Refining a minibinder against a PepSY-like protein

The target was a putative beta-lactamase-inhibitor-like, PepSY-like protein from Sphingobacteriaceae.

Target sequence: MMKNTFKILPALLLFSASLHASPPNRFDEEVVMSTTLFDHKPVVQVSLPKTALAFIQKHFGKTAVREVKAKKSPTPQGTFYEVKLADDTEIDFGKAGNWIEAKAEEPNKLPTSFFPGAIQAYLKKKFSGIGVESIDKSAAGYKLELTNDTKLYFNANGGFLRKKK

Starting binder: MTERERELLRILELILEQAERVLRETRDGFMREVAIETIEDAREAIEALRRGDFGALDDLADYFDDEVGDEVREAIRELARR

The two are predicted to dock like this:
Amino acid sequence: MMKNTFKILPALLLFSASLHASPPNRFDEEVVMSTTLFDHKPVVQVSLPKTALAFIQKHFGKTAVREVKAKKSPTPQGTFYEVKLADDTEIDFGKAGNWIEAKAEEPNKLPTSFFPGAIQAYLKKKFSGIGVESIDKSAAGYKLELTNDTKLYFNANGGFLRKKK
Amino acid sequence: MTERERELLRILELILEQAERVLRETRDGFMREVAIETIEDAREAIEALRRGDFGALDDLADYFDDEVGDEVREAIRELARR
């Protein structure tokens, strides 16, 4: 049976498609930032946007929030809030409460329920039984690190681009 | 070099050329990282193919996207049947 060389052209187009990814729009959310009123040691209590709180409840619901920090000099599309959960999971949110990255602390692993569906399907097909330690979202795509130190790269639509060990 | 090996070499060279183009044309750090790693793996795969090191080539097949990886493995499988 002859091999069909047309298979390779779609792979090359995946690189080109990733160059057109657009950043999400930003909206101001209700944010309450508080400082220590009567103490020279600052205690910053930061209220997360409602979207970020719902995300944590939905995907990490049994793990209490231990710490919330507002980033001092955020970029418009970057991390605005750094959250640490009771199990030392770290989650970064943008200004609107959209998640940007998450990292579990060993020996824990991330729930995958918030990953793009295409990435979830790929992990189930190719990496069943291997957990995800971290995920980092950018405008162009997603970078994952698995618990076995494998790195996976996906485009903005969740299409697999490549692997690194 | 067999006809199948030449075909695979051409595919790897196209991947290398495309990754080099992406690296030249994009300012996006994520896409540049992907392109740099693809260039390195494609060069290593070309060298492995030229020296007939199909073990090394098979290991590298996992480092590409699924379509390229499947093509590399199929080529190795065909060569092993000879």

All structures and outcomes here were predicted by a model, not measured, and real binding may differ.

The first step, V68I + E71D, changed two residues in binder helix 4, neither in steady contact with the target. It scored about level with the starting design, which remained the incumbent. I68 reached target A11, D71 met target N4, and binder Y63 gained a backbone hydrogen bond with target K163, so added contacts did not guarantee progress.

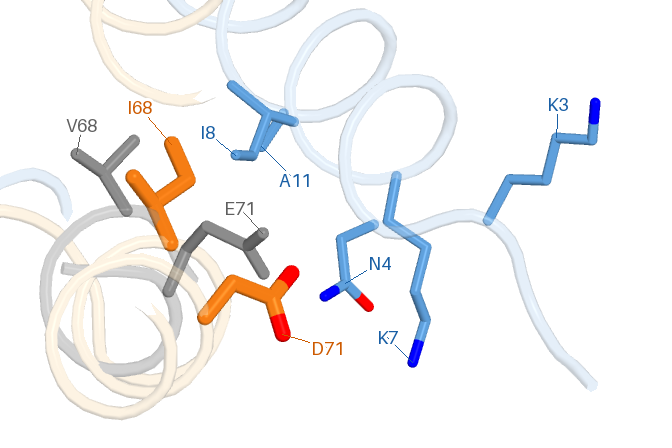
V68I + E71D near target N4 and A11, with old side chains gray, new ones orange and target residues blue. Throughout, dashed lines are the polar contacts of just the one model drawn; the text counts only contacts that most of the models share.

Next, Y63N replaced a helix 3 tyrosine that lay against target K163 and K165 and had a backbone-mediated hydrogen bond to R162. The substitution was predicted to strengthen binding and was carried forward. The binder shifted, and N63 bonded backbone to backbone with target K163. A smaller side chain may have eased this pairing, although tyrosine had managed the same bond in the previous step.

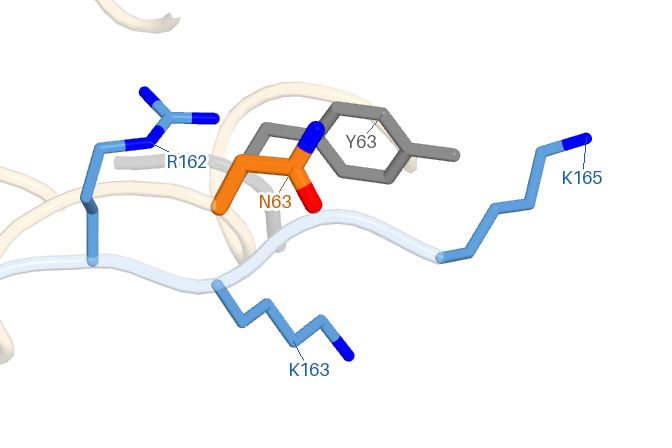
Y63N beside target R162, K163 and K165.

In T38M + D62K, the helix 2 threonine had hydrogen-bonded to target R162, while the helix 3 aspartate had grazed target F160 and K163. The pair scored below the incumbent. In a shifted pose, M38 touched R162 without the hydrogen bond, and K62 brushed K163. Placing a positive charge near this basic stretch may have hurt, but neither substitution was tested alone.

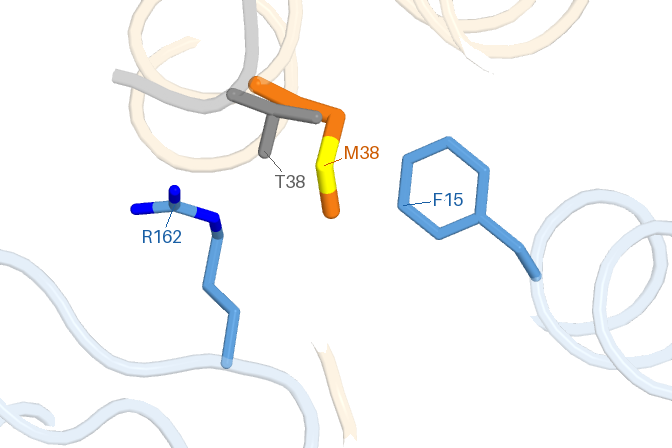
T38M with target F15 and R162.

Q18L + M31L altered a helix 1 glutamine that skimmed target L12 and a helix 2 methionine resting on target A140. Predicted binding was essentially unchanged. The pose shifted and L18 found no lasting partner, while L31 kept the A140 contact, suggesting that either hydrophobic side chain could serve there.

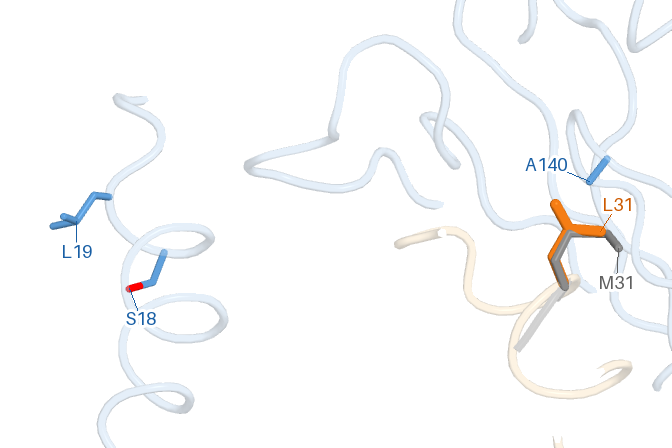
M31L near target S18, L19 and A140.

V34M lengthened a helix 2 side chain seated against target Y153 and R162. This was predicted to weaken binding. Methionine additionally reached target F15 and L161, but binder E37 lost its packing against R162, and binder D65 its backbone bond with L161. The extra bulk probably disturbed a site that valine already fitted.

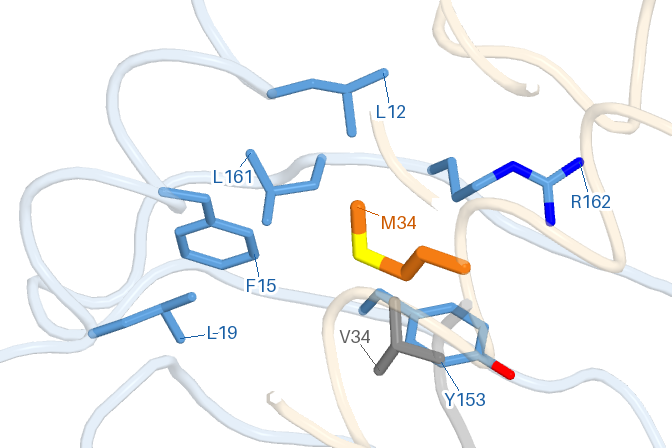
V34M among target F15, Y153, L161 and R162.

Q18F + T38G revisited the glutamine at the edge of target L12 and the threonine bonded to target R162. The result scored below the incumbent. F18 settled against target L9 and L12, whereas G38 hardly reached R162. Glycine lacks a hydroxyl and tends to destabilize helices, which may have outweighed the new hydrophobic contacts.

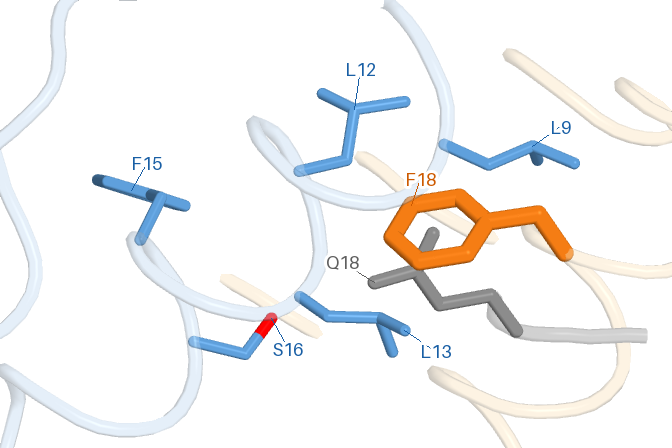
Q18F alongside target L9, L12 and F15.

F30E put an acid in place of a helix 2 ring that contacted target A140, G141, Y142, K143, Y153 and L161. Predicted binding weakened sharply. The binder adopted a different pose, with E30 forming a salt bridge to K143 and a hydrogen bond to Y153. These polar links apparently could not replace the ring's broad packing.

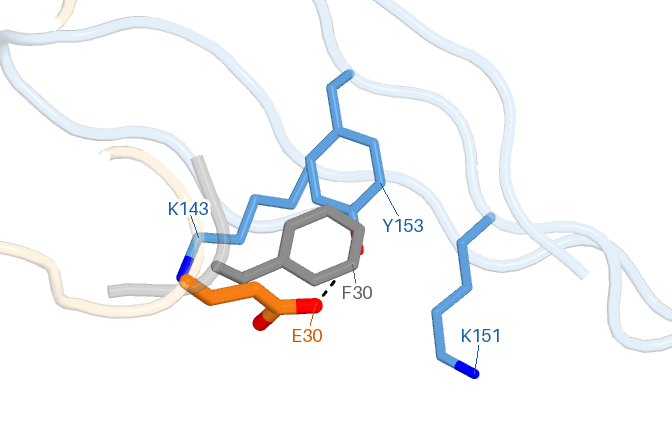
F30E with target K143, K151 and Y153, the old binder overlaid on the new pose.

T38S + E67I changed the threonine bonded to target R162 and a helix 4 glutamate with no regular partner. This variant scored below the incumbent. Serine preserved the hydrogen bond and I67 met target G159 and F160, but the binder moved, and its N63 and D65 lost their backbone bonds with target K163 and L161. That loss plausibly cost more than the new contacts supplied.

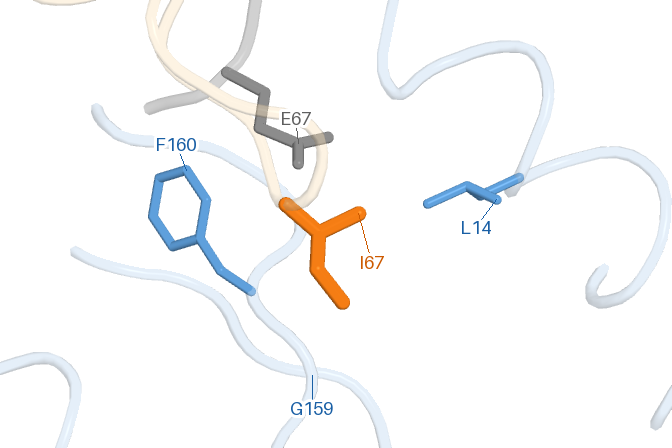
E67I near target L14, G159 and F160, the old binder superimposed on the new pose.

E33R + N63Y came next. E33, in helix 2, had formed a salt bridge with target K143 and a hydrogen bond with Y153, while N63 had paired with the backbone of target K163. Together the substitutions were predicted to weaken binding greatly. The pose shifted, R33 put a positive charge beside K143, and the backbone bonds to target K163 and L161 disappeared. Repulsion likely compounded the return of the less favorable tyrosine.

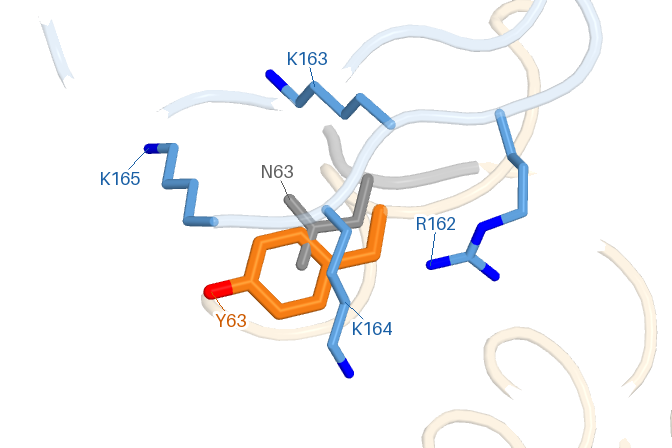
N63Y beside target R162, K163, K164 and K165.

With F30T, the ring lying across target A140 to K143, Y153 and L161 became a small, branched, polar side chain. The design scored far below the incumbent. The model could not place the binder reliably, consistent with the loss of an anchor.

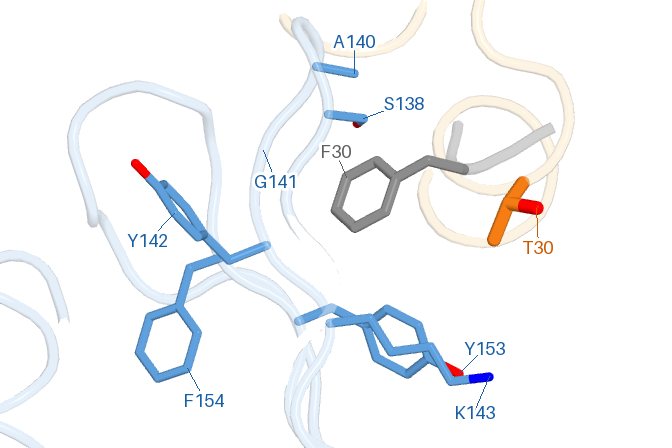
F30T with target A140, G141, Y142, K143 and Y153.

N63H + E71L exchanged the asparagine paired with target K163 and a glutamate in faint contact with target I8. It scored on a par with the incumbent and was not kept. H63 retained the backbone bond, L71 leaned on target N4, and binder D66 gained a hydrogen bond to target Y122. The pairing evidently did not require asparagine specifically.

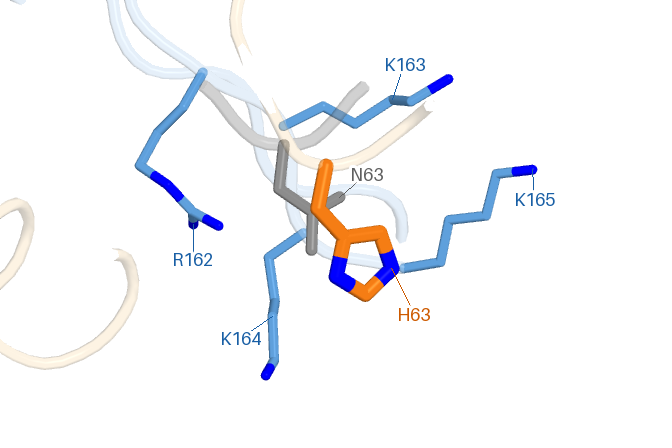
N63H next to target R162, K163, K164 and K165.

E74R reversed the charge of a helix 4 residue that had no persistent target contact. It scored above the incumbent and took its place. Arginine made no steady contact either, so contacts did not explain the gain. Longer-range electrostatics or an effect on the helix itself were possibilities.

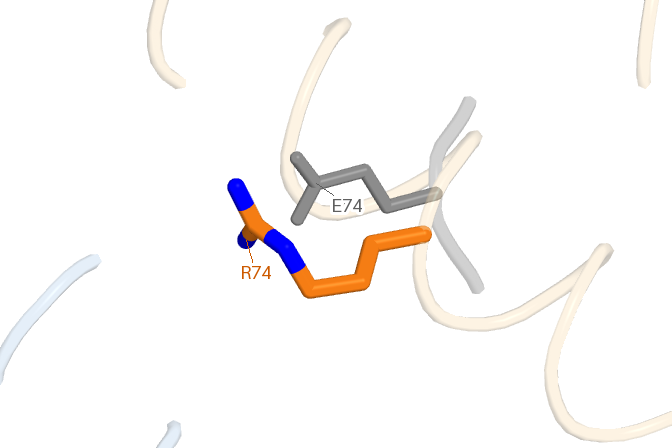
E74R, with no target residue close enough to draw.

E7R made the same reversal in helix 1, where the glutamate lightly touched target T5. Predicted binding stayed about the same. R7 only grazed target M1, suggesting a position too peripheral to matter much.

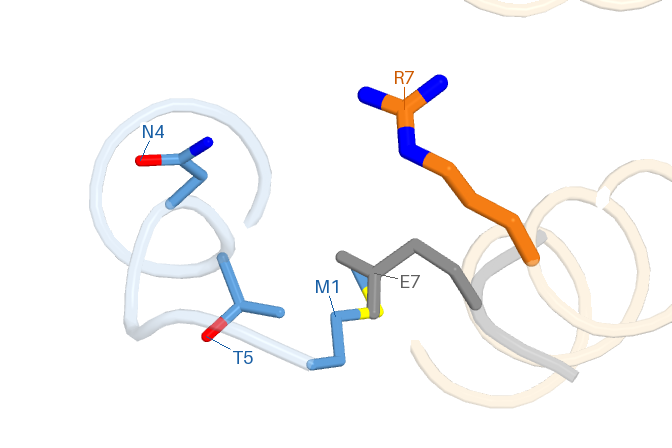
E7R near target M1, N4 and T5.

F30S put serine in place of the phenylalanine nestled among target A140 to K143, Y153 and L161. It was predicted to weaken binding severely, and no dependable pose emerged. Like threonine, serine presumably offered too little nonpolar surface for this site.

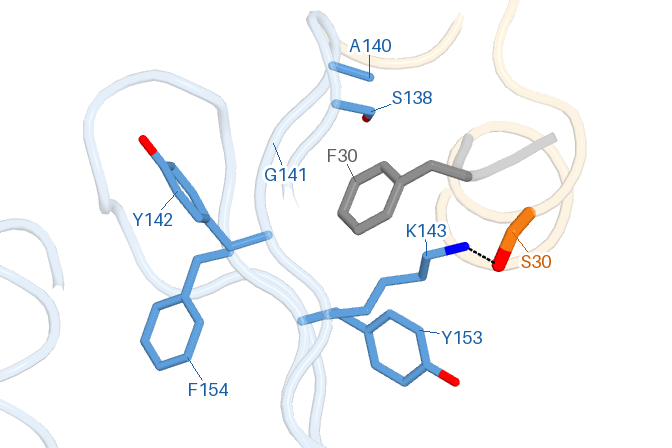
F30S with target A140, G141, Y142, K143 and Y153.

D65N + R82Q neutralized two binder loop residues. D65 had touched target F160 and L161 and bonded to the L161 backbone, while R82 had no stable contact. The pair scored above the incumbent and was adopted. N65 kept both interactions with L161 but no longer lay against F160, and Q82 stayed unengaged. Removing a charge beside hydrophobic residues may have helped, though either substitution could have been responsible.

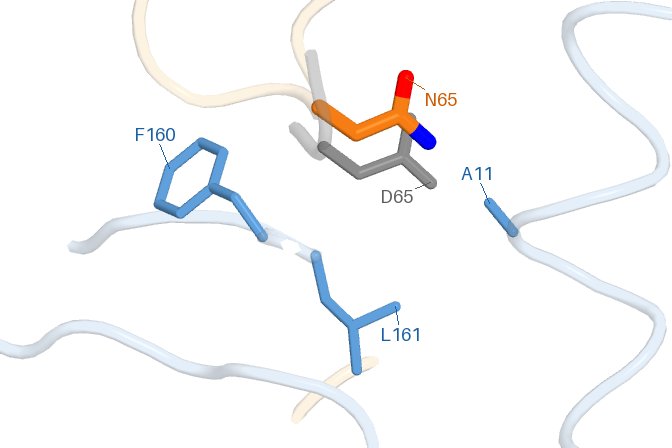
D65N beside target A11, F160 and L161.

E7I made a helix 1 position hydrophobic where the glutamate by now had no steady partner. The variant scored roughly even with the incumbent. I7 also found no partner. Elsewhere, binder Q18 and D41 gained contacts with target F15 and K164 respectively, while binder L14 lost target T5, with no apparent net benefit.

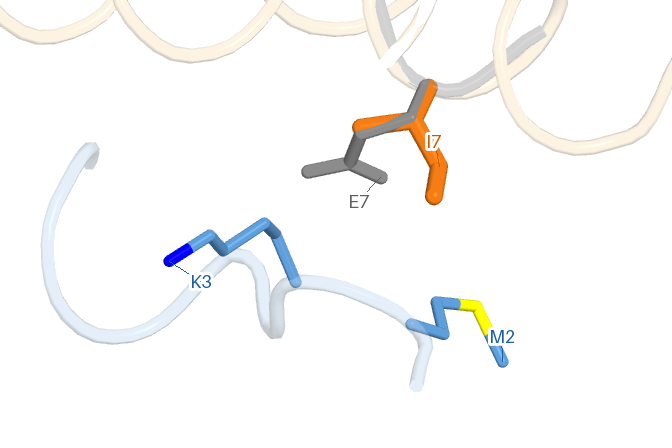
E7I near target M2 and K3, the old binder overlaid on the new pose.

The best design overall carried Y63N + D65N + E74R + R82Q. It scored far above the start, and its interface was predicted with confidence.

Final binder: MTERERELLRILELILEQAERVLRETRDGFMREVAIETIEDAREAIEALRRGDFGALDDLADNFNDEVGDEVRRAIRELARQ

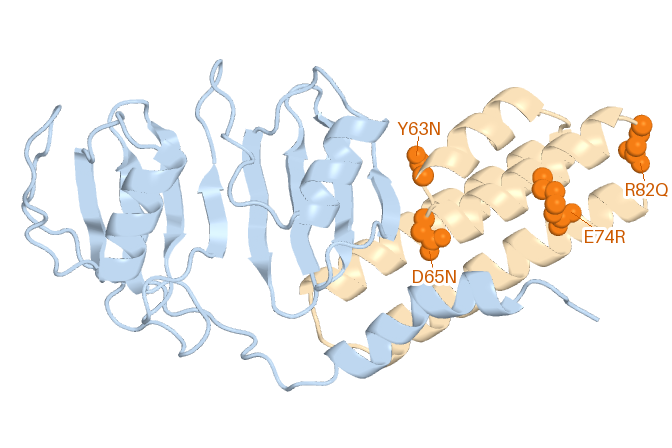
The final complex, with the target pale blue, the binder pale orange and side chains that differ from the start as orange spheres.

The predictions favored an interface built on binder helix 2, with phenylalanine at position 30, compact valine at 34 and a hydrophobic residue at 31. Around these, acids met the target's basic side chains: binder E33 paired with K143, E37 and D41 with R162, and E40 with K164. Threonine was the safest choice at 38, though its replacements were only tested in pairs.

Binder positions 63 and 65 added backbone bonds to target K163 and L161. Asparagine served at both, and histidine appeared acceptable at 63. Arginine was favored at 74 without a direct contact, while added hydrophobic contacts with the target's N-terminal segment brought no evident gain. The predictions argued against polar replacements for binder F30, extra bulk at 34, probably a positive charge at 33, and changes that undid the backbone pairing.